# Redesigning a minibinder for a Nocardia tautomerase family protein

The target is a tautomerase family protein from Nocardia.

Target sequence: MWHIYHPPATYTEADKQEFAQAVTRSYRRWGLPDFYVVVLFHEIAAVDCYVGGRPADSTVRVVVEHLARQLEDPDMRRIMTEKLDTVMAPFTHD

Starting minibinder sequence: SREEVRRQAEAVLAMVVRFAERLAGPGGRILAASVRARRVGIDEDGRPIHLLTPDVLFEPPPQ

Predicted structure:
Amino acid sequence: MWHIYHPPATYTEADKQEFAQAVTRSYRRWGLPDFYVVVLFHEIAAVDCYVGGRPADSTVRVVVEHLARQLEDPDMRRIMTEKLDTVMAPFTHD
Amino acid sequence: SREEVRRQAEAVLAMVVRFAERLAGPGGRILAASVRARRVGIDEDGRPIHLLTPDVLFEPPPQ
């Protein structure tokens, strides 16, 4: 399940649909039926979002819940182990 | 296999970051990206099931 938390007036209905379809196509390539791919957009008022204790009226947050089982298919394992450009500290308060 | 869980977590995070970059668009900026893995159960074969929770924070370009 994908959650996108965004300010008001950030994405049009067409933007949201295009994004959800792209996510669904990526999971379909991994063999997951389309029905299992859920994408939710959450509009967050500017007064309700804070990052590092400061108002964050333009930030967007993507949170995903992905159940992982041991992969038995070597091709799927190889696909999922692509190198990351990881940008660090999960709990930065700035 | 903790190594396998780490590999899967890194792969899922990479995918989520790529999609977040599509939402951010040109000139957008990734502020933070992380993934957490938590054991949440056991499957029918006795293998652990993990919940992977990628979390990406970004700022879209100015309008």

All structures and outcomes here are computed predictions, and none has been checked by measurement.

## Trial 1: valine 12 to phenylalanine

What does an aromatic ring in the binder's first helix do, with the starting design as the reference?

Result: Predicted binding is about the same, so the reference stays. Val12 rests against the target's His66, while Phe12 also reaches its Trp30 and Val64. Contacts with target Leu71 and Tyr27 disappear elsewhere, which may offset the wider reach.

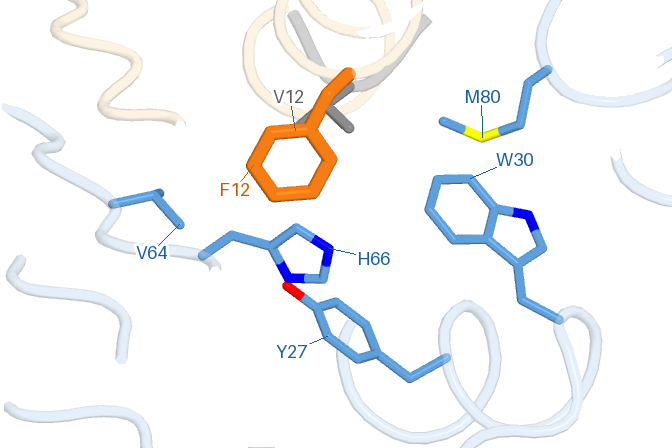
Valine 12 to phenylalanine, with the old side chain gray, the new one orange, and target residues including Trp30, Val64 and His66 blue. The close-ups each come from a single predicted structure, whose polar contacts are dashed; the text counts only contacts that most of the models share.

## Trial 2: leucine 51 to asparagine

How does a polar amide fare in the binder's second strand?

Result: The variant is predicted to bind about as tightly as the reference and is set aside. Leu51 lies against target Glu65 and Leu67, and Asn51 keeps only Leu67. Elsewhere, binder Glu4 gains a salt bridge to target Arg77, possibly compensating.

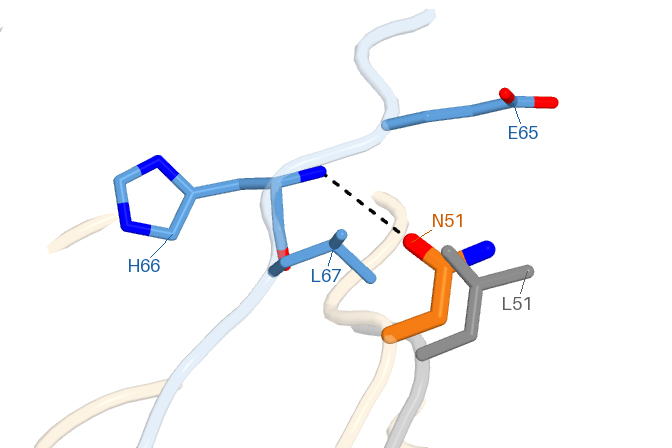
Leucine 51 to asparagine, beside target Glu65, His66 and Leu67.

## Trial 3: arginine 22 to glutamine

What follows from removing this positive charge from the helix?

Result: Predicted binding hardly moves, and Arg22 stays. The arginine sits near the target's Arg25, also positive, whereas glutamine makes no lasting contact. Any repulsion between the arginines seems to cost little.

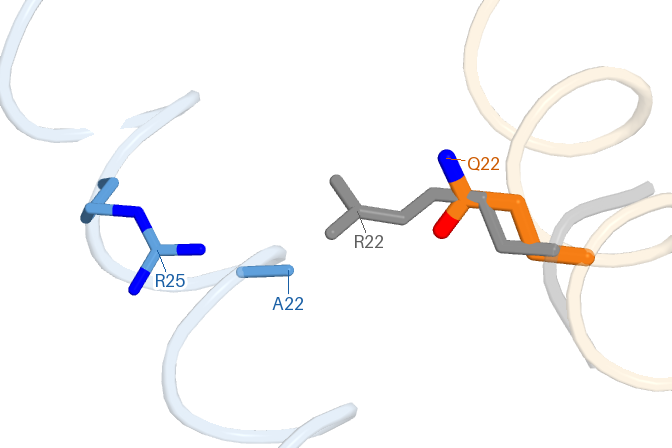
Arginine 22 to glutamine, near target Ala22 and Arg25.

## Trial 4: glutamate 4 to alanine, alanine 32 to leucine

What if a side chain shrinks early in the helix while one grows in the first strand?

Result: There is no clear change in predicted binding, and neither replacement is kept. Glu4 touches target Gln70 and hydrogen-bonds to the backbone of target Leu71, and alanine does neither. Leu32 only grazes target Met88. The binder shifts and finds other contacts, which may balance the loss.

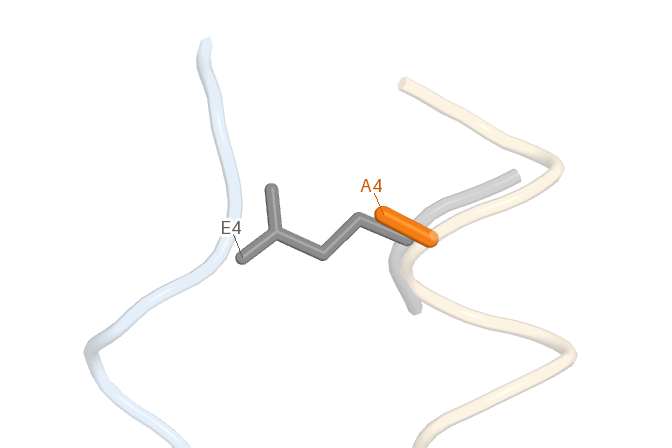
Glutamate 4 to alanine, with the old binder overlaid on the new pose and no target residue close enough to show.

## Trial 5: phenylalanine 58 to leucine

How does a smaller hydrophobic residue suit the far end of the second strand?

Result: This design is predicted to bind more tightly and becomes the reference. Both residues lie against target Val60 and share a backbone hydrogen bond with it, so local contacts do not explain the gain. Leucine may let the binder settle differently: the pose shifts, bringing binder Ile30 onto target Phe91 and binder Leu57 onto target Thr59.

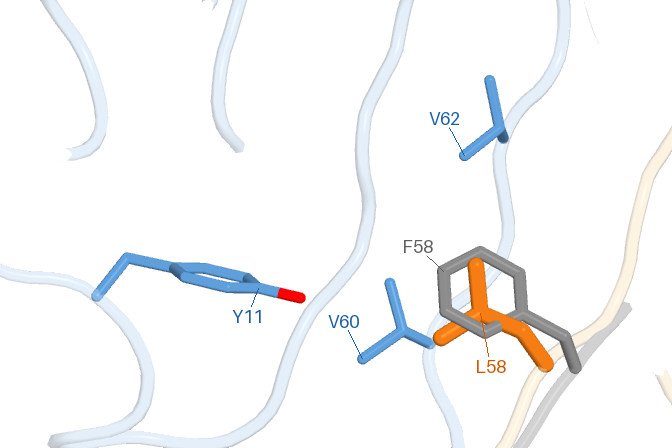
Phenylalanine 58 to leucine, with target Tyr11, Val60 and Val62.

## Trial 6: aspartate 55 to glutamate, glutamate 59 to glutamine

What comes of lengthening one acid in the second strand and neutralizing another?

Result: Predicted binding stays level, and the reference stands. Glu55 preserves the aspartate's salt bridge to target Arg61 and also touches target Val63. Gln59 hydrogen-bonds to target Ser58, which Glu59 only brushes. However, the contacts gained in trial 5 are lost.

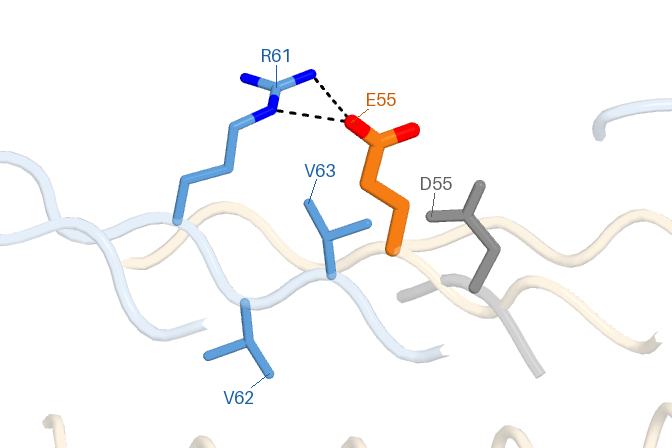
Aspartate 55 to glutamate, beside target Arg61, Val62 and Val63.

## Trial 7: arginine 39 to lysine, aspartate 55 to tryptophan

What about a conservative swap in the first strand plus a large ring in the second?

Result: The pair is predicted to bind more weakly and is dropped. Neither residue at binder position 39 steadily touches the target. Trp55 leans on target Val63 but gives up the salt bridge to Arg61. That loss is a plausible cause, since the glutamate variant keeps the bridge and holds level.

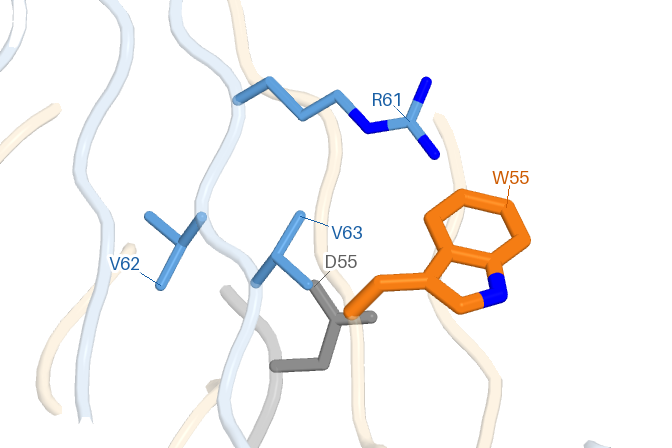
Aspartate 55 to tryptophan, beside target Arg61, Val62 and Val63.

## Trial 8: leucine 52 to lysine, valine 56 to glutamine

What happens when two hydrophobic residues of the second strand turn polar?

Result: The variant is predicted to bind far more weakly and is discarded. In the reference, Leu52 and Val56 form backbone hydrogen bonds with target His66 and Val62 respectively, and Leu52 nestles against target His66 and Ala68. The variant cannot be placed reliably, so its contacts are unknown. Burying polar groups along the paired strands may be costly, though neither replacement can be singled out.

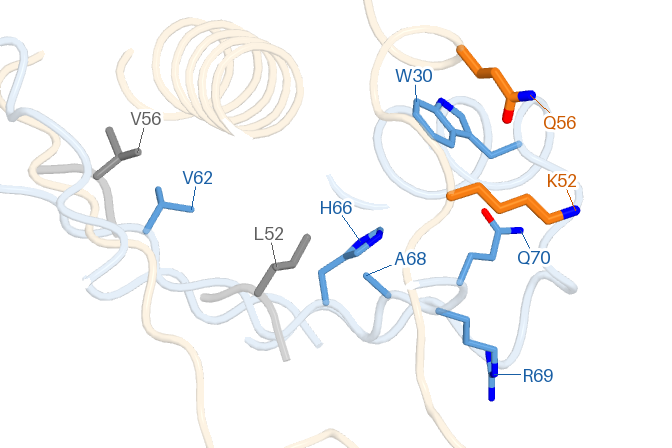
Leucine 52 to lysine and valine 56 to glutamine, overlaid on the earlier pose, with target residues including Val62, His66 and Ala68.

## Trial 9: arginine 2 to isoleucine, proline 60 to tyrosine

How do replacements at the start of the helix and in the tail loop play out?

Result: The design is predicted to bind more weakly, so both are left behind. Binder position 2 has no stable contact either way. Pro60 just skims target Ser58, while Tyr60 meets target Thr10, Ser58 and Val60 and hydrogen-bonds to Tyr11 and the Ser58 backbone. Binder Leu57 loses target Thr59, but these otherwise richer contacts do not explain the decline.

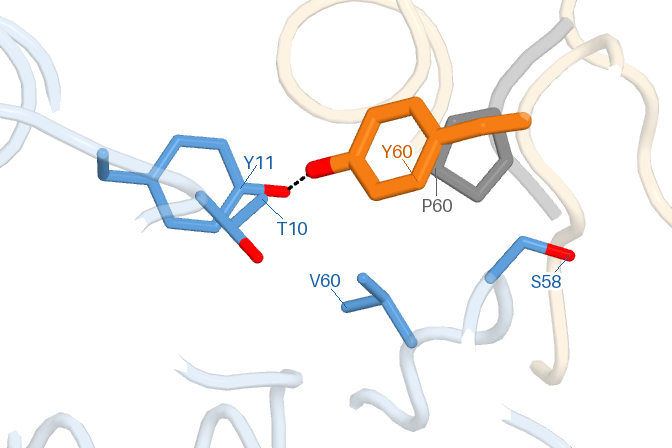
Proline 60 to tyrosine, with the old binder overlaid on the new pose, near target Thr10, Tyr11, Ser58 and Val60.

## Trial 10: valine 35 to threonine, proline 48 to glutamine

What does a new polar residue in each strand do?

Result: Predicted binding is essentially unchanged, and neither is adopted. Binder position 35 makes no steady contact before or after. Pro48 lightly brushes target Ala68 through Gln70, whereas Gln48 forms a backbone hydrogen bond with Gln70. Binder Ile30 meanwhile leaves target Phe91, perhaps cancelling any benefit.

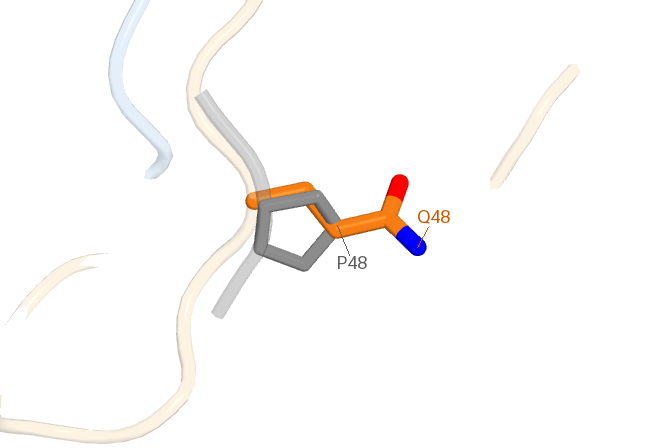
Proline 48 to glutamine, with the old binder overlaid on the new pose and no target residue near enough to draw.

## Trial 11: valine 12 to phenylalanine, phenylalanine 19 to leucine

What if the helix gains a ring at one position and loses one two turns later?

Result: The combination is predicted to bind more tightly, making it the new reference. Where Val12 touches only target His66, Phe12 adds Tyr27, Trp30 and Val64. Leu19 retains the old ring's contacts with target Trp2, Phe19, Ala22 and Val23, while target Ser26 passes to binder Met15 as the pose shifts.

Both new side chains suit this largely aromatic and aliphatic surface. Phe12 alone makes little difference in trial 1, which points to Leu19 or the pairing, although that trial also lacks Leu58.

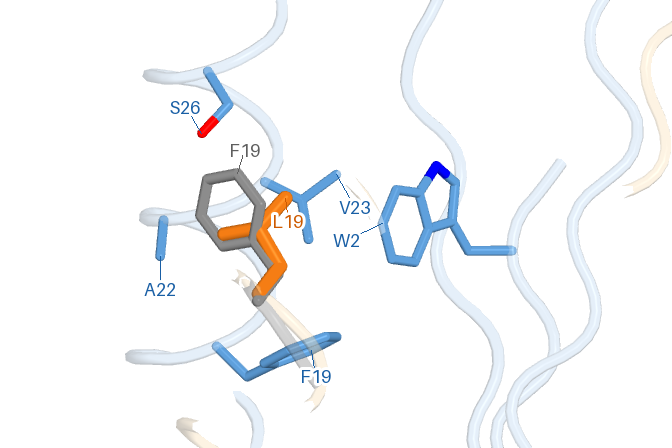
Phenylalanine 19 to leucine, with the old binder overlaid on the new pose, among target Trp2, Phe19, Ala22, Val23 and Ser26.

## Trial 12: methionine 15 to glutamate, proline 60 to leucine

How does an acid in the helix combine with leucine in the tail?

Result: This variant is predicted to bind more tightly, and both replacements enter the reference. Met15 touches target Ser26, Tyr27 and Trp30, but in the shifted pose Glu15 keeps only Trp30. Pro60 contacts target Val60, to which Leu60 adds target Pro7 and Ser58, with a backbone hydrogen bond to Ser58.

Unlike proline, leucine has a backbone NH that could extend the strand pairing. Yet Tyr60 also bonds to that backbone in trial 9, so side-chain fit or the accompanying replacements probably matter too.

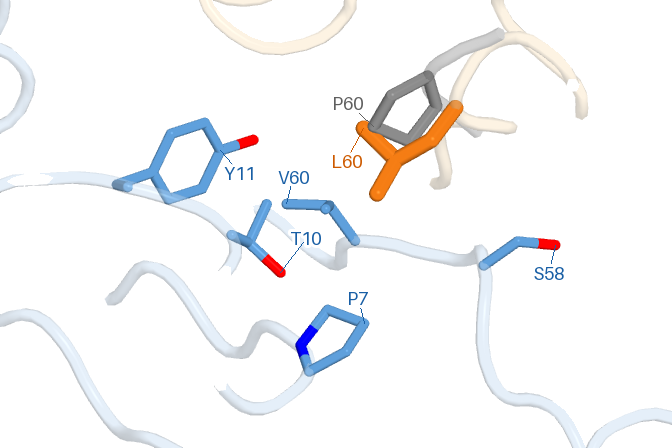
Proline 60 to leucine, with the old binder overlaid on the new pose, near target residues including Pro7, Ser58 and Val60.

## Trial 13: glutamate 10 to lysine, valine 56 to leucine

What is the effect of reversing a helix charge and enlarging a second-strand residue?

Result: The design is predicted to bind more weakly and is not kept. Unlike Glu10, Lys10 touches target Lys83, a like charge. Leu56 retains the backbone bond to target Val62, but the binder shifts, gaining contacts early in its helix while Phe12 and Val16 lose target Val64. Either replacement could be unsettling this central packing.

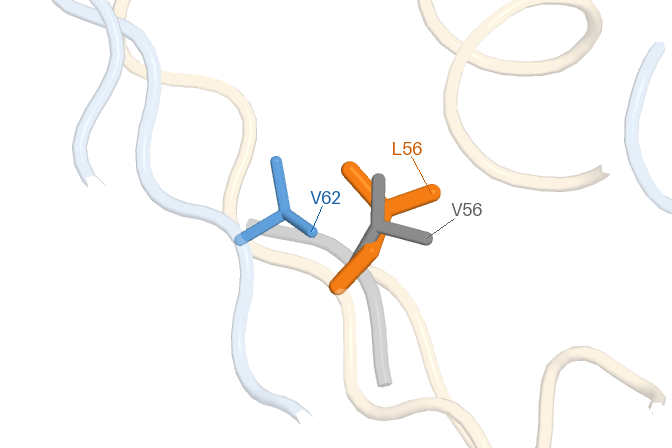
Valine 56 to leucine, with the old binder overlaid on the new pose, beside target Val62.

## Trial 14: glutamate 44 to proline, leucine 52 to alanine

What about proline in the loop between the strands, with a shorter side chain in the second?

Result: The pair is predicted to bind more weakly, leaving the reference in place. Neither Glu44 nor Pro44 holds a target contact here. Ala52 keeps the backbone bond to target His66 but loses leucine's packing against His66 and Ala68, and the pose moves. A methyl group is probably too small for this spot.

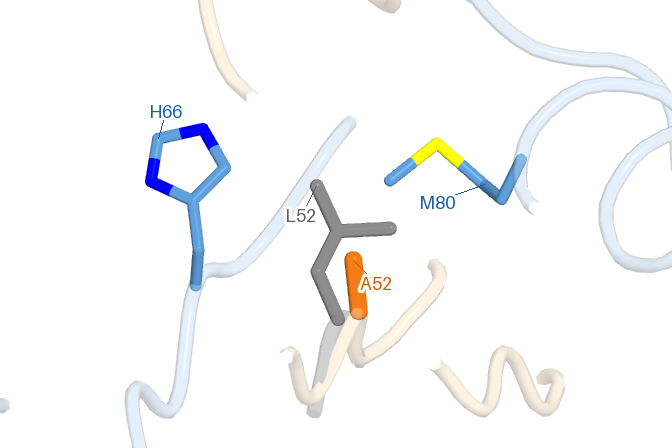
Leucine 52 to alanine, with the old binder overlaid on the new pose, near target His66 and Met80.

## Trial 15: alanine 11 to phenylalanine

What does a neighboring ring add beside the helix's Phe12?

Result: Predicted binding is much the same, so Ala11 remains. Alanine has no lasting contact, whereas Phe11 reaches target Met80, Lys83 and Leu84. Covering this additional patch apparently brings little net benefit.

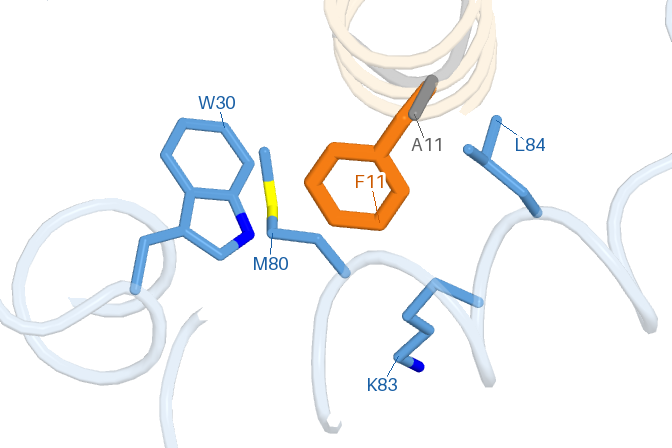
Alanine 11 to phenylalanine, with the old binder overlaid on the new pose, among target Trp30, Met80, Lys83 and Leu84.

## Trial 16: leucine 23 to lysine, glutamate 59 to alanine

What if a charge appears late in the helix and another leaves the second strand?

Result: This design is predicted to bind far more weakly and is dropped. Leu23 sits among target Ile4, Tyr11 and Phe19. Lys23 keeps a hydrogen bond from its backbone to Tyr11 but packs only against Phe19. Binder position 59 merely grazes target Ser58 either way, so charge in a hydrophobic pocket is the likelier cause.

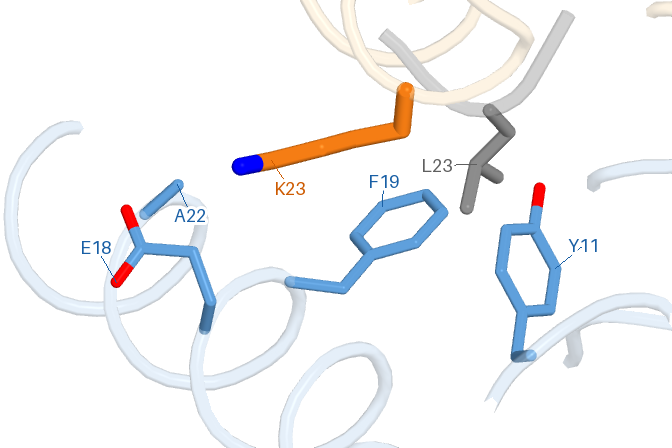
Leucine 23 to lysine, with the old binder overlaid on the new pose, near target Tyr11, Glu18, Phe19 and Ala22.

## Trial 17: arginine 7 to tryptophan, leucine 23 to tryptophan

How does the helix fare with a tryptophan toward each end?

Result: The variant is predicted to bind far more weakly, and the reference holds. Trp7 reaches target Thr81 and Leu84, where Arg7 has no steady partner. Trp23 keeps target Tyr11 and Phe19 and adds Asp15, Lys16 and Phe41, but loses Ile4. The ring may fit leucine's pocket poorly, though Trp7 could also contribute.

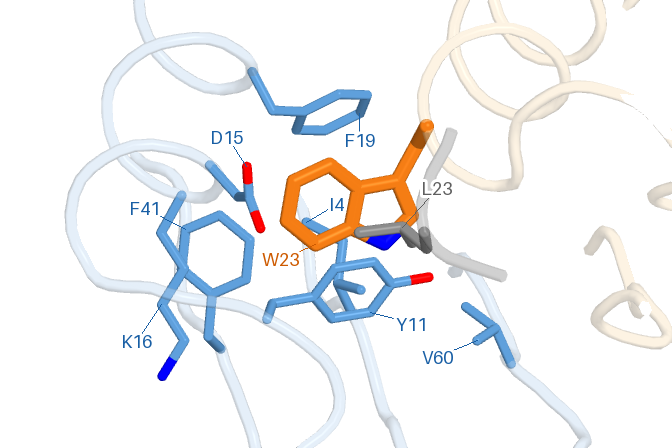
Leucine 23 to tryptophan, among target residues including Ile4, Tyr11, Phe19 and Phe41.

## Trial 18: arginine 47 to methionine

What does an uncharged residue do early in the second strand?

Result: No appreciable change in binding is predicted, and Arg47 stays. Methionine loses the arginine's contact with target Gln70, suggesting that this contact contributes little.

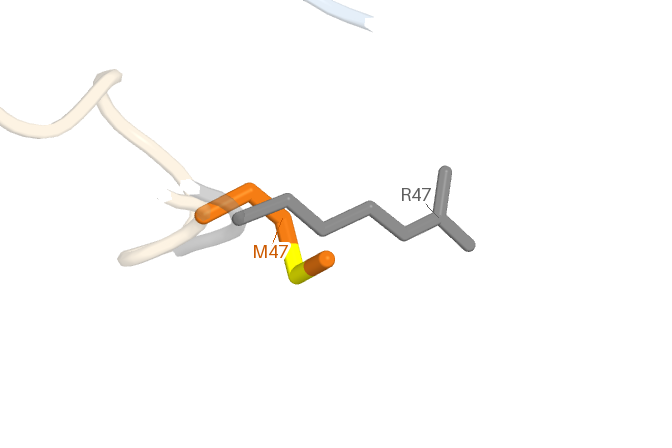
Arginine 47 to methionine, with the old binder overlaid on the new pose and no target residue close enough to appear.

## Trial 19: alanine 9 to asparagine, leucine 52 to valine

How does an amide in the helix combine with strand-friendly valine in the second strand?

Result: The combination is predicted to bind more weakly and is set aside. Asn9 gains a contact with target Met80 as the pose shifts. Val52 retains the backbone bond to target His66 but loses the packing against His66 and Ala68. This echoes Ala52 and suggests that leucine's reach matters.

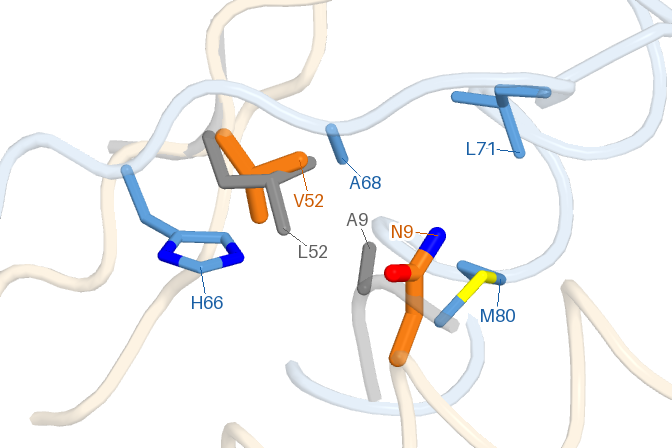
Leucine 52 to valine and alanine 9 to asparagine, with the old binder overlaid on the new pose, near target His66, Ala68, Leu71 and Met80.

## The final design

The best design comes from trial 12 and is predicted to bind far more tightly than the start, with a confidently modelled interface. It carries valine 12 to phenylalanine, methionine 15 to glutamate, phenylalanine 19 to leucine, phenylalanine 58 to leucine and proline 60 to leucine.

Final sequence: SREEVRRQAEAFLAEVVRLAERLAGPGGRILAASVRARRVGIDEDGRPIHLLTPDVLLELPPQ

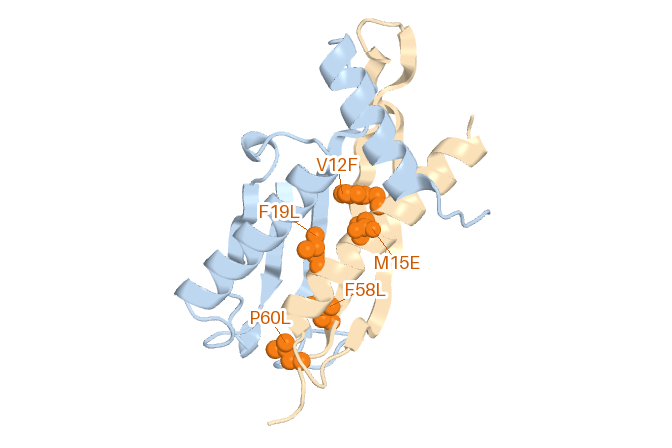
The final complex, with the target pale blue, the binder pale orange and the side chains that differ from the start as orange spheres.

## What this target wants from a binder

The predictions favor a strand paired with the target's own, with binder positions 50, 52, 54, 56, 58 and 60 making backbone hydrogen bonds from target Ala68 to Ser58. They favor leucine at 52, 58 and 60, valine at 56, and an acid at 55 facing target Arg61.

On the binder's helix, they favor a hydrophobic face: Phe12 and Val16 over target Val64, Leu19 against target Trp2 and Val23, and Leu23 among target Ile4, Tyr11 and Phe19. Only the gain from Leu58 is isolated, so the other preferences are inferred from contacts and paired replacements.

The predictions argue against charge or great bulk at binder position 23, shorter side chains at 52, polar residues at 52 and 56 together, and losing the salt bridge at 55. Extra contacts alone do not reliably tighten predicted binding, and medium-sized hydrophobic side chains that fit are generally the better bet.